# Design review: a minibinder for the Hexamita inflata DUF1810 protein

A phenylalanine beside a row of isoleucines marks this site on the DUF1810 domain-containing protein from Hexamita inflata. Charged and polar side chains border the oily patch they form.

Target sequence: MFQVSHNIQQIIIDIKNELHTLDRFVVAQENKYKQVIRELKAGHKTSHWIWYIFPQLEQLGKTQKAKFYGIQNIEEAREYLQHPLLNQRLRECVQILNGLENKTAEFIFNGYPDDVKFHACMTLFSKAAEDNEVFVQALQKYFGGKEDKATLALLEAE

Starting 68-residue minibinder: QDEDEDEYDDEDEDEDSYNSKEMLADLLKDVNRLLGYMRRKGIHTPKSKRAFKQLKELRKELKKALKQ

Predicted structure:
């Protein structure tokens, strides 16, 4: 168990260092995106997609899947926003959430930890984006305008 | 309010609704799709060839972990 986990994590690190590609997100989203949009419009997440729809800094994740889809640093977050498809999809998802009425992040994301992952994602991209209005609006609407402290601490250390 | 990511590992709560074996199986499916995508796109540079080889190795290790 532990030996296998170490090998997997090291291989993931090596892949991300070599590839520097956002293709992992494009491919993961390809068969899921329509369902994600349906769930967001309904105001209630019911399946597993948080990692590649609302990615967070990789240091916040501990599982192999969380590490695989983790954003390495602010530079990769900026590249994510420069990717035409990924930028469009992220902003569409957040715009849908910003348009919901009478729902909390806790309800939408079934409480901890997905609402915290959403909070981390909005904080990260609010710092990465030139036009960050949609992300700031999500922070205001769902988190009282407060940014995720763990994400801020990691960004300060860069 | 202040939650450490190390304290979150057992509390990475998406995974409360499915076990670590199910999570690894889903990651394996993702890796397989990514390998297929890279083949269709083309693997033309030394860097992409190395990455492709390492993704195949990740697939192998995930399969091994799922068999345990």

All structures and effects described here are a structural model's predictions, plausible but never measured.

The phenylalanine is target F68, and the row comprises target I8, I11, I12 and I15. The binder's helix 2 follows that row, helix 1 runs from target T63 past F68 toward D23, and an acidic N-terminal loop passes target H48 and W51. Residues below are the binder's unless marked as the target's.

## The periphery

Trial 1 makes P46S in helix 2, where the proline has no lasting contact with the target. The mutant is predicted to stick about as well as the starting design. Serine makes no contact either, which probably explains the tie, and P46 stays.

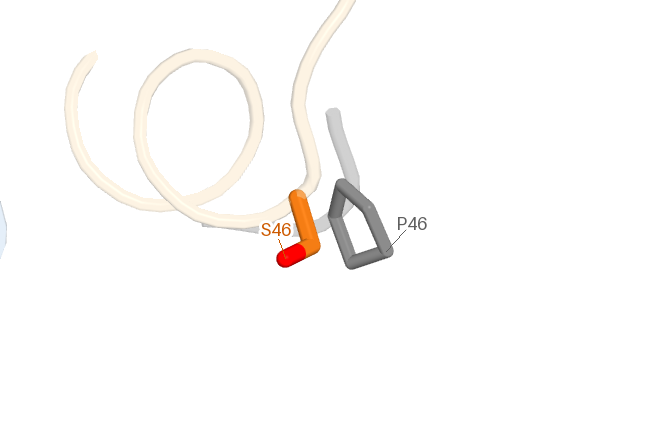
P46S, with no target residue close enough to draw; close-ups show old side chains in gray, new ones in orange and target residues in blue. The close-ups each come from a single predicted structure, whose polar contacts are dashed; the discussion ignores those that don't recur across predictions.

Trial 2, K64R, replaces a helix 2 lysine that is also clear of the target. In modelled binding, the result is on par with the start. Arginine keeps the charge, finds no partner and is not adopted.

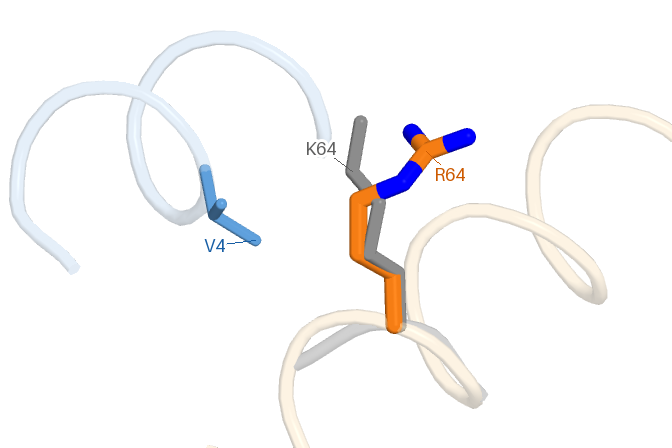
K64R with target V4.

Trial 3, D12Q, neutralizes a loop aspartate that grazes target K62. The model estimates essentially unchanged binding. Q12 has no regular partner, while E57 gains contact with target I11. The aspartate seems to contribute little, but it remains.

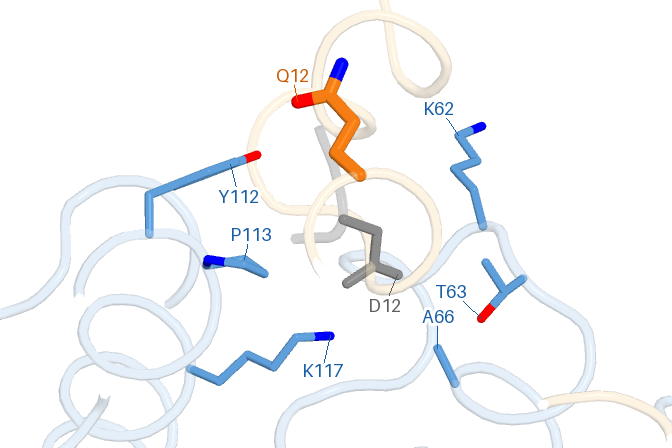
D12Q with target K62, T63 and K117.

## The two helical faces

Trial 4 is M23L+L24K+E61A. In helix 1, M23 rests against target T63 and K65, and L24 against target Q64; in helix 2, E61 lies on target I8 and I11. Carrying these mutations, the binder is about unchanged in predicted binding. L23 retains target T63, K24 switches to target I8, A61 retains target I8, and L34 adds target V27. These positions appear adaptable, although gains and losses could cancel. None of the mutations is kept.

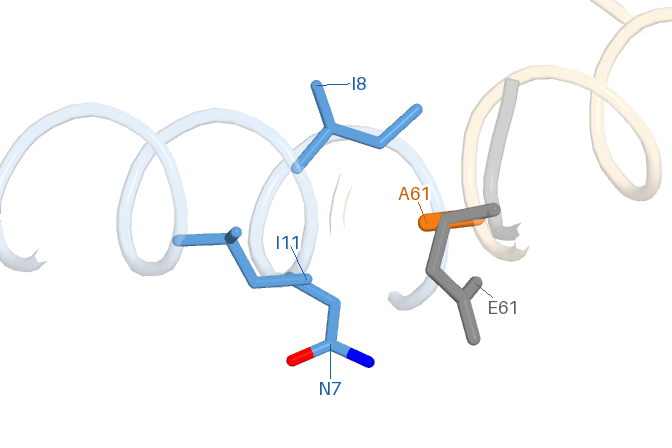
E61A with target N7, I8 and I11.

Trial 5, D26N+M38I+A65T, alters glancing contacts: D26 with target K65, M38 with target L19, and A65 with target V4 and I8. This binder is expected to stick far worse than the start and is discarded. The model cannot place it reliably, and the light original contacts do not explain so large a loss.

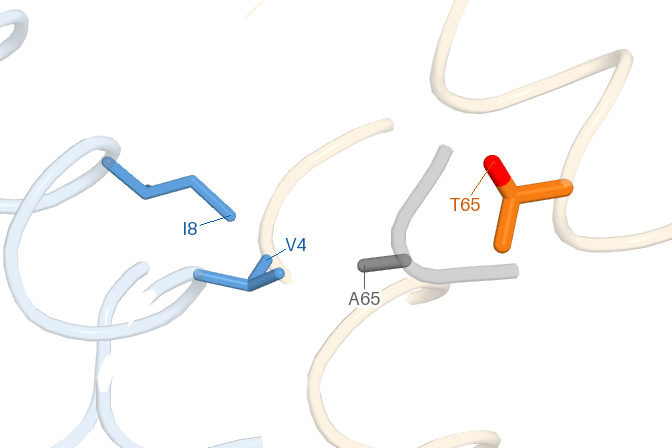
A65T with target V4 and I8.

Trial 6 is L34N+R50Q+L58V. L34 lies against target D23 and R24, R50 forms a salt bridge with target E18, and L58 nestles between the target's isoleucine row and F68. For predicted binding, the variant is greatly inferior, with no dependable placement, so the start stands. Lost nonpolar surface, a lost charge pair and valine's shorter reach could each contribute.

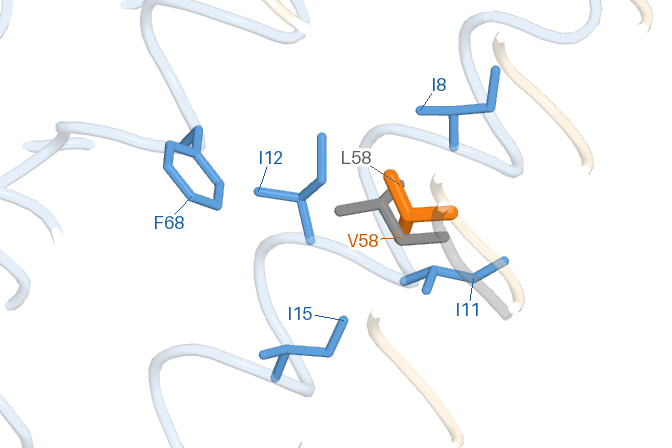
L58V with target I8, I11, I12, I15 and F68.

Trial 7 is M23L+D26S+Q54K. M23 touches target T63 and K65, D26 brushes target K65, and Q54 lies against target D14 and I15. The model estimates a boost in binding, making this the best design so far. L23 now meets target W51 and T63, S26 hydrogen-bonds to target K65, and K54 adds a salt bridge to target D14. Elsewhere, D30 forms a salt bridge with target K65, and L34 reaches target V27. Better charge pairing plausibly helps, but no mutation can take sole credit. All three carry forward.

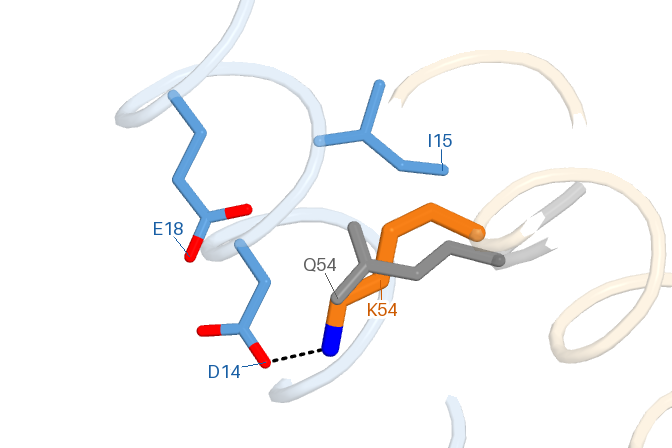
Q54K with target D14, I15 and E18.

Trial 8, A51L, enlarges a helix 2 alanine that sits against target L19. With it, computed binding stays level with the best design so far. Leucine reaches target I15, L19 and T21, but the binder shifts position, perhaps offsetting the added packing. A51 stays.

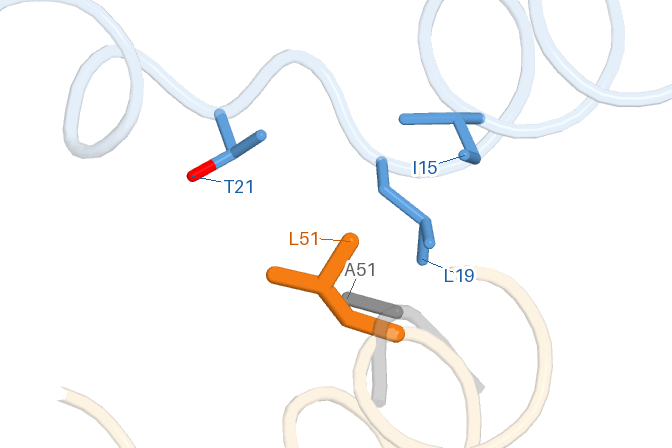
A51L with target I15, L19 and T21.

## The acidic loop and neighboring helix 1

Trial 9 is E7L+E15D+V31I. E7 is clear of the target, E15 at this stage lies against target I50 and W51 near the like charge of target D114, and V31 skims target F68. The variant is predicted to stick about as well as the best design so far. L7 remains free, D15 forms a salt bridge with target K117, and I31 settles against target F68. These attractive contacts leave the tie unexplained, and the set is dropped.

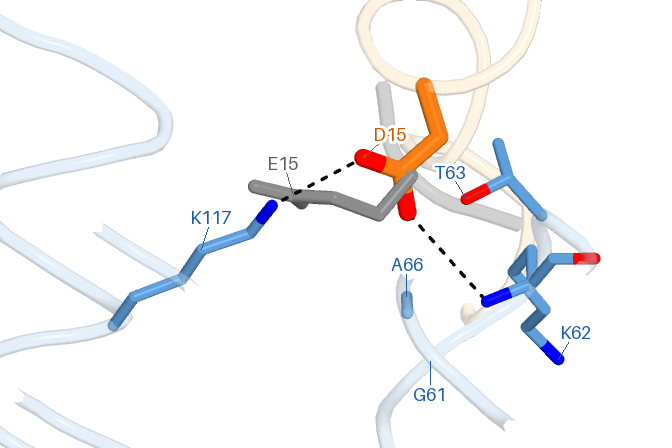
E15D with target K62, T63 and K117.

Trial 10, D4E, lengthens a loop residue with no stable partner. Modelled binding is on par with the best design so far. Glutamate likewise stays off the target, so it presumably changes little, and D4 remains.

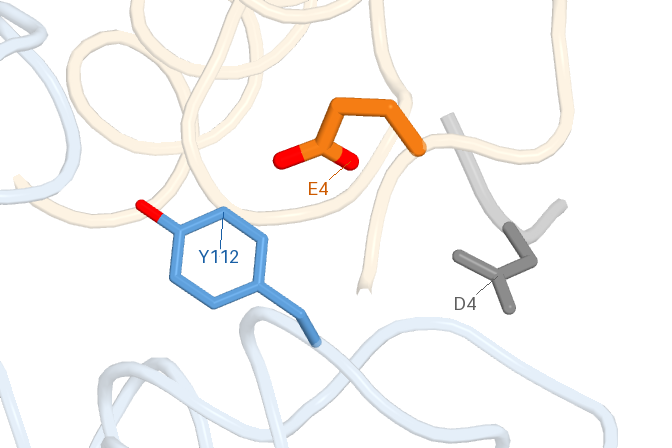
D4E with target Y112.

Trial 11 is Y18M. This loop tyrosine originally touched target H48, W51 and K65, but has no persistent contact in the best design so far. The model estimates stronger binding, and the mutation is kept. The binder shifts, M18 lies against target H48, and D16 gains a salt bridge to target K45 and a hydrogen bond to target H48. A slimmer, more flexible side chain may let the loop settle against this surface.

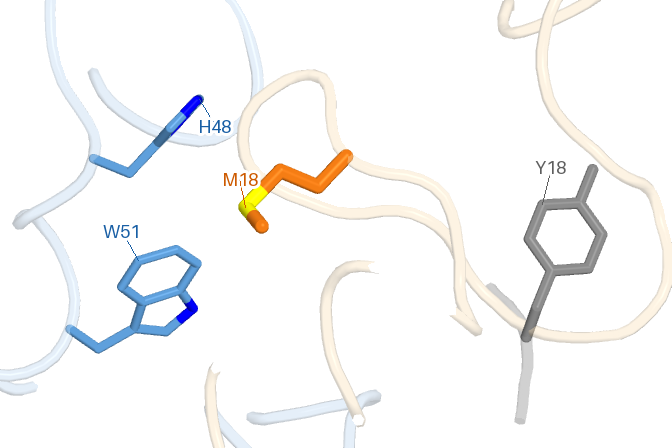
Y18M with target H48 and W51.

## From the loop to the isoleucine row

Trial 12 is E3D+L23Y+L58G. E3 has no partner, L23 contacts target W51 and T63, and L58 contacts target I11, I12, I15 and F68. Carrying this set, the binder is severely impaired in predicted binding, and the set is rejected. No trustworthy bound arrangement emerges. Glycine removes the leucine's packing and tends to destabilize helices, while tyrosine might crowd position 23; either could be responsible.

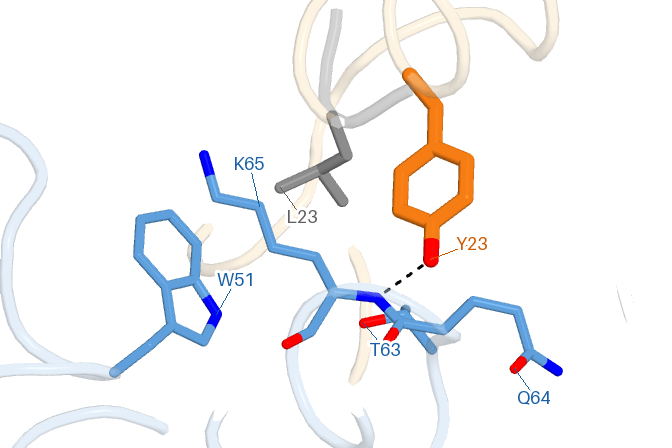
L23Y with target W51, T63, Q64 and K65.

Trial 13, N19T, changes a loop residue that does not engage the target. The mutant is expected to stick about as well as the best design so far. T19 is also unengaged, and R33 loses a hydrogen bond to the backbone of target V27, suggesting that this bond matters little. N19 stays.

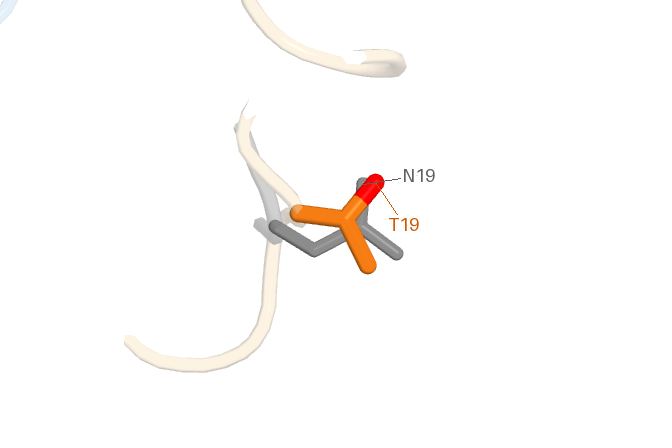
N19T, with no target residue close enough to draw.

Trial 14 is E13K+L23V+E61Q. E13 rests on target T63, L23 on target W51 and T63, and E61 on target I8 and I11. In predicted binding, this variant is inferior to the best design so far and is set aside. K13 leaves the target, V23 trades target W51 for K65, and Q61 keeps only target I11. Since position 61 tolerates alanine in trial 4, the charge reversal or the shorter valine seems the likelier cause, though neither is isolated.

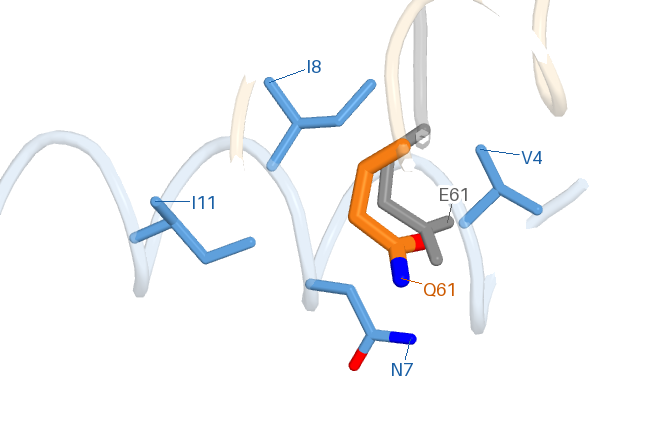
E61Q with target N7, I8 and I11.

Trial 15, L58K, replaces the leucine seated among target I11, I12, I15 and F68. The model estimates sharply diminished binding and finds no convincing way to seat the binder. Burying a charge among these nonpolar groups probably costs lysine its water without supplying a partner. L58 stays.

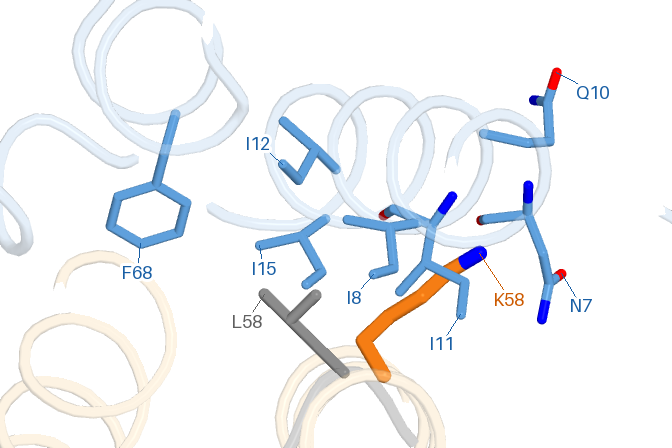
L58K with target I11, I12, I15 and F68.

Trial 16 makes E61A alone, trimming the glutamate that lies on target I8 and I11. Relative to the best design so far, computed binding is about unchanged. Alanine only grazes those isoleucines, so packing at this edge of the patch appears dispensable. E61 remains.

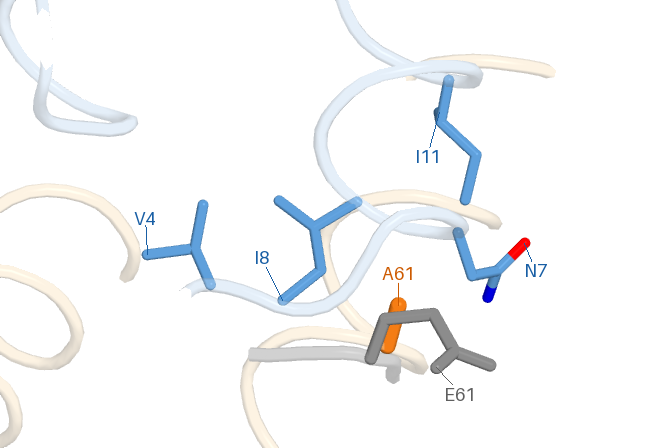
E61A with target V4, N7, I8 and I11.

Trial 17 is L27R+R50M+L55K. L27 lies against target Q64, K65 and F68, R50 pairs with target E18, and L55 covers target I15 and F68. This binder is predicted to stick far worse than the best design so far, and its placement is unresolved. New charges beside target F68 are a likely cause, though removing the salt bridge may contribute. The set is discarded.

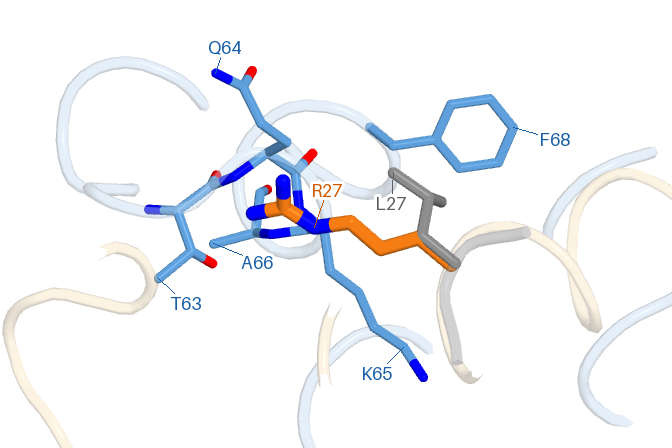
L27R with target Q64, K65 and F68.

## The whole interface

The best design overall carries Y18M+M23L+D26S+Q54K. It is predicted to bind better than the start, and its interface is modelled with confidence.

Final sequence: QDEDEDEYDDEDEDEDSMNSKELLASLLKDVNRLLGYMRRKGIHTPKSKRAFKKLKELRKELKKALKQ

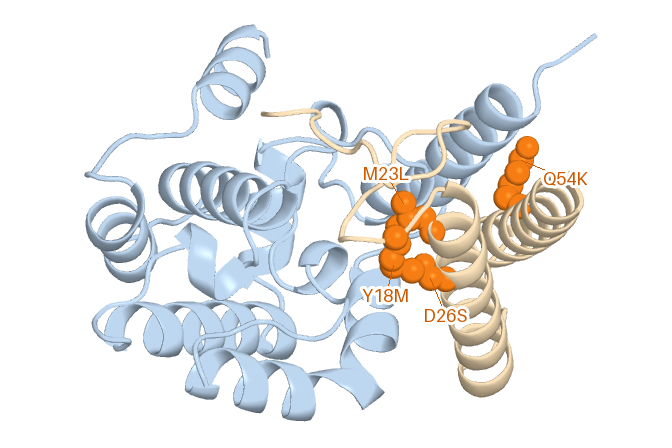
The final complex, with the target pale blue, the binder pale orange and side chains that differ from the start as orange spheres.

The predictions favor a nonpolar center over target F68 and the isoleucine row. Leucine at 58 has the clearest support, while L27 and L55 are implicated only in combination.

Around that center, they favor complementary polar groups: K54 facing target D14, R50 facing target E18, and S26 and D30 facing target K65, with leucine at 23 against target W51. This support comes from contacts and grouped mutations. In the loop, methionine at 18 is preferred to tyrosine on its own, possibly because it helps the acidic D16 reach target K45 and H48.

The predictions argue against charge at 58 and, less directly, against shrinking that residue or charging 27 and 55. The combinations D26N+M38I+A65T and E13K+L23V+E61Q are also disfavored. Extra bulk at 51, trimming at 61, and the substitutions tried at 4, 12, 19, 46 and 64 make little difference to expected binding.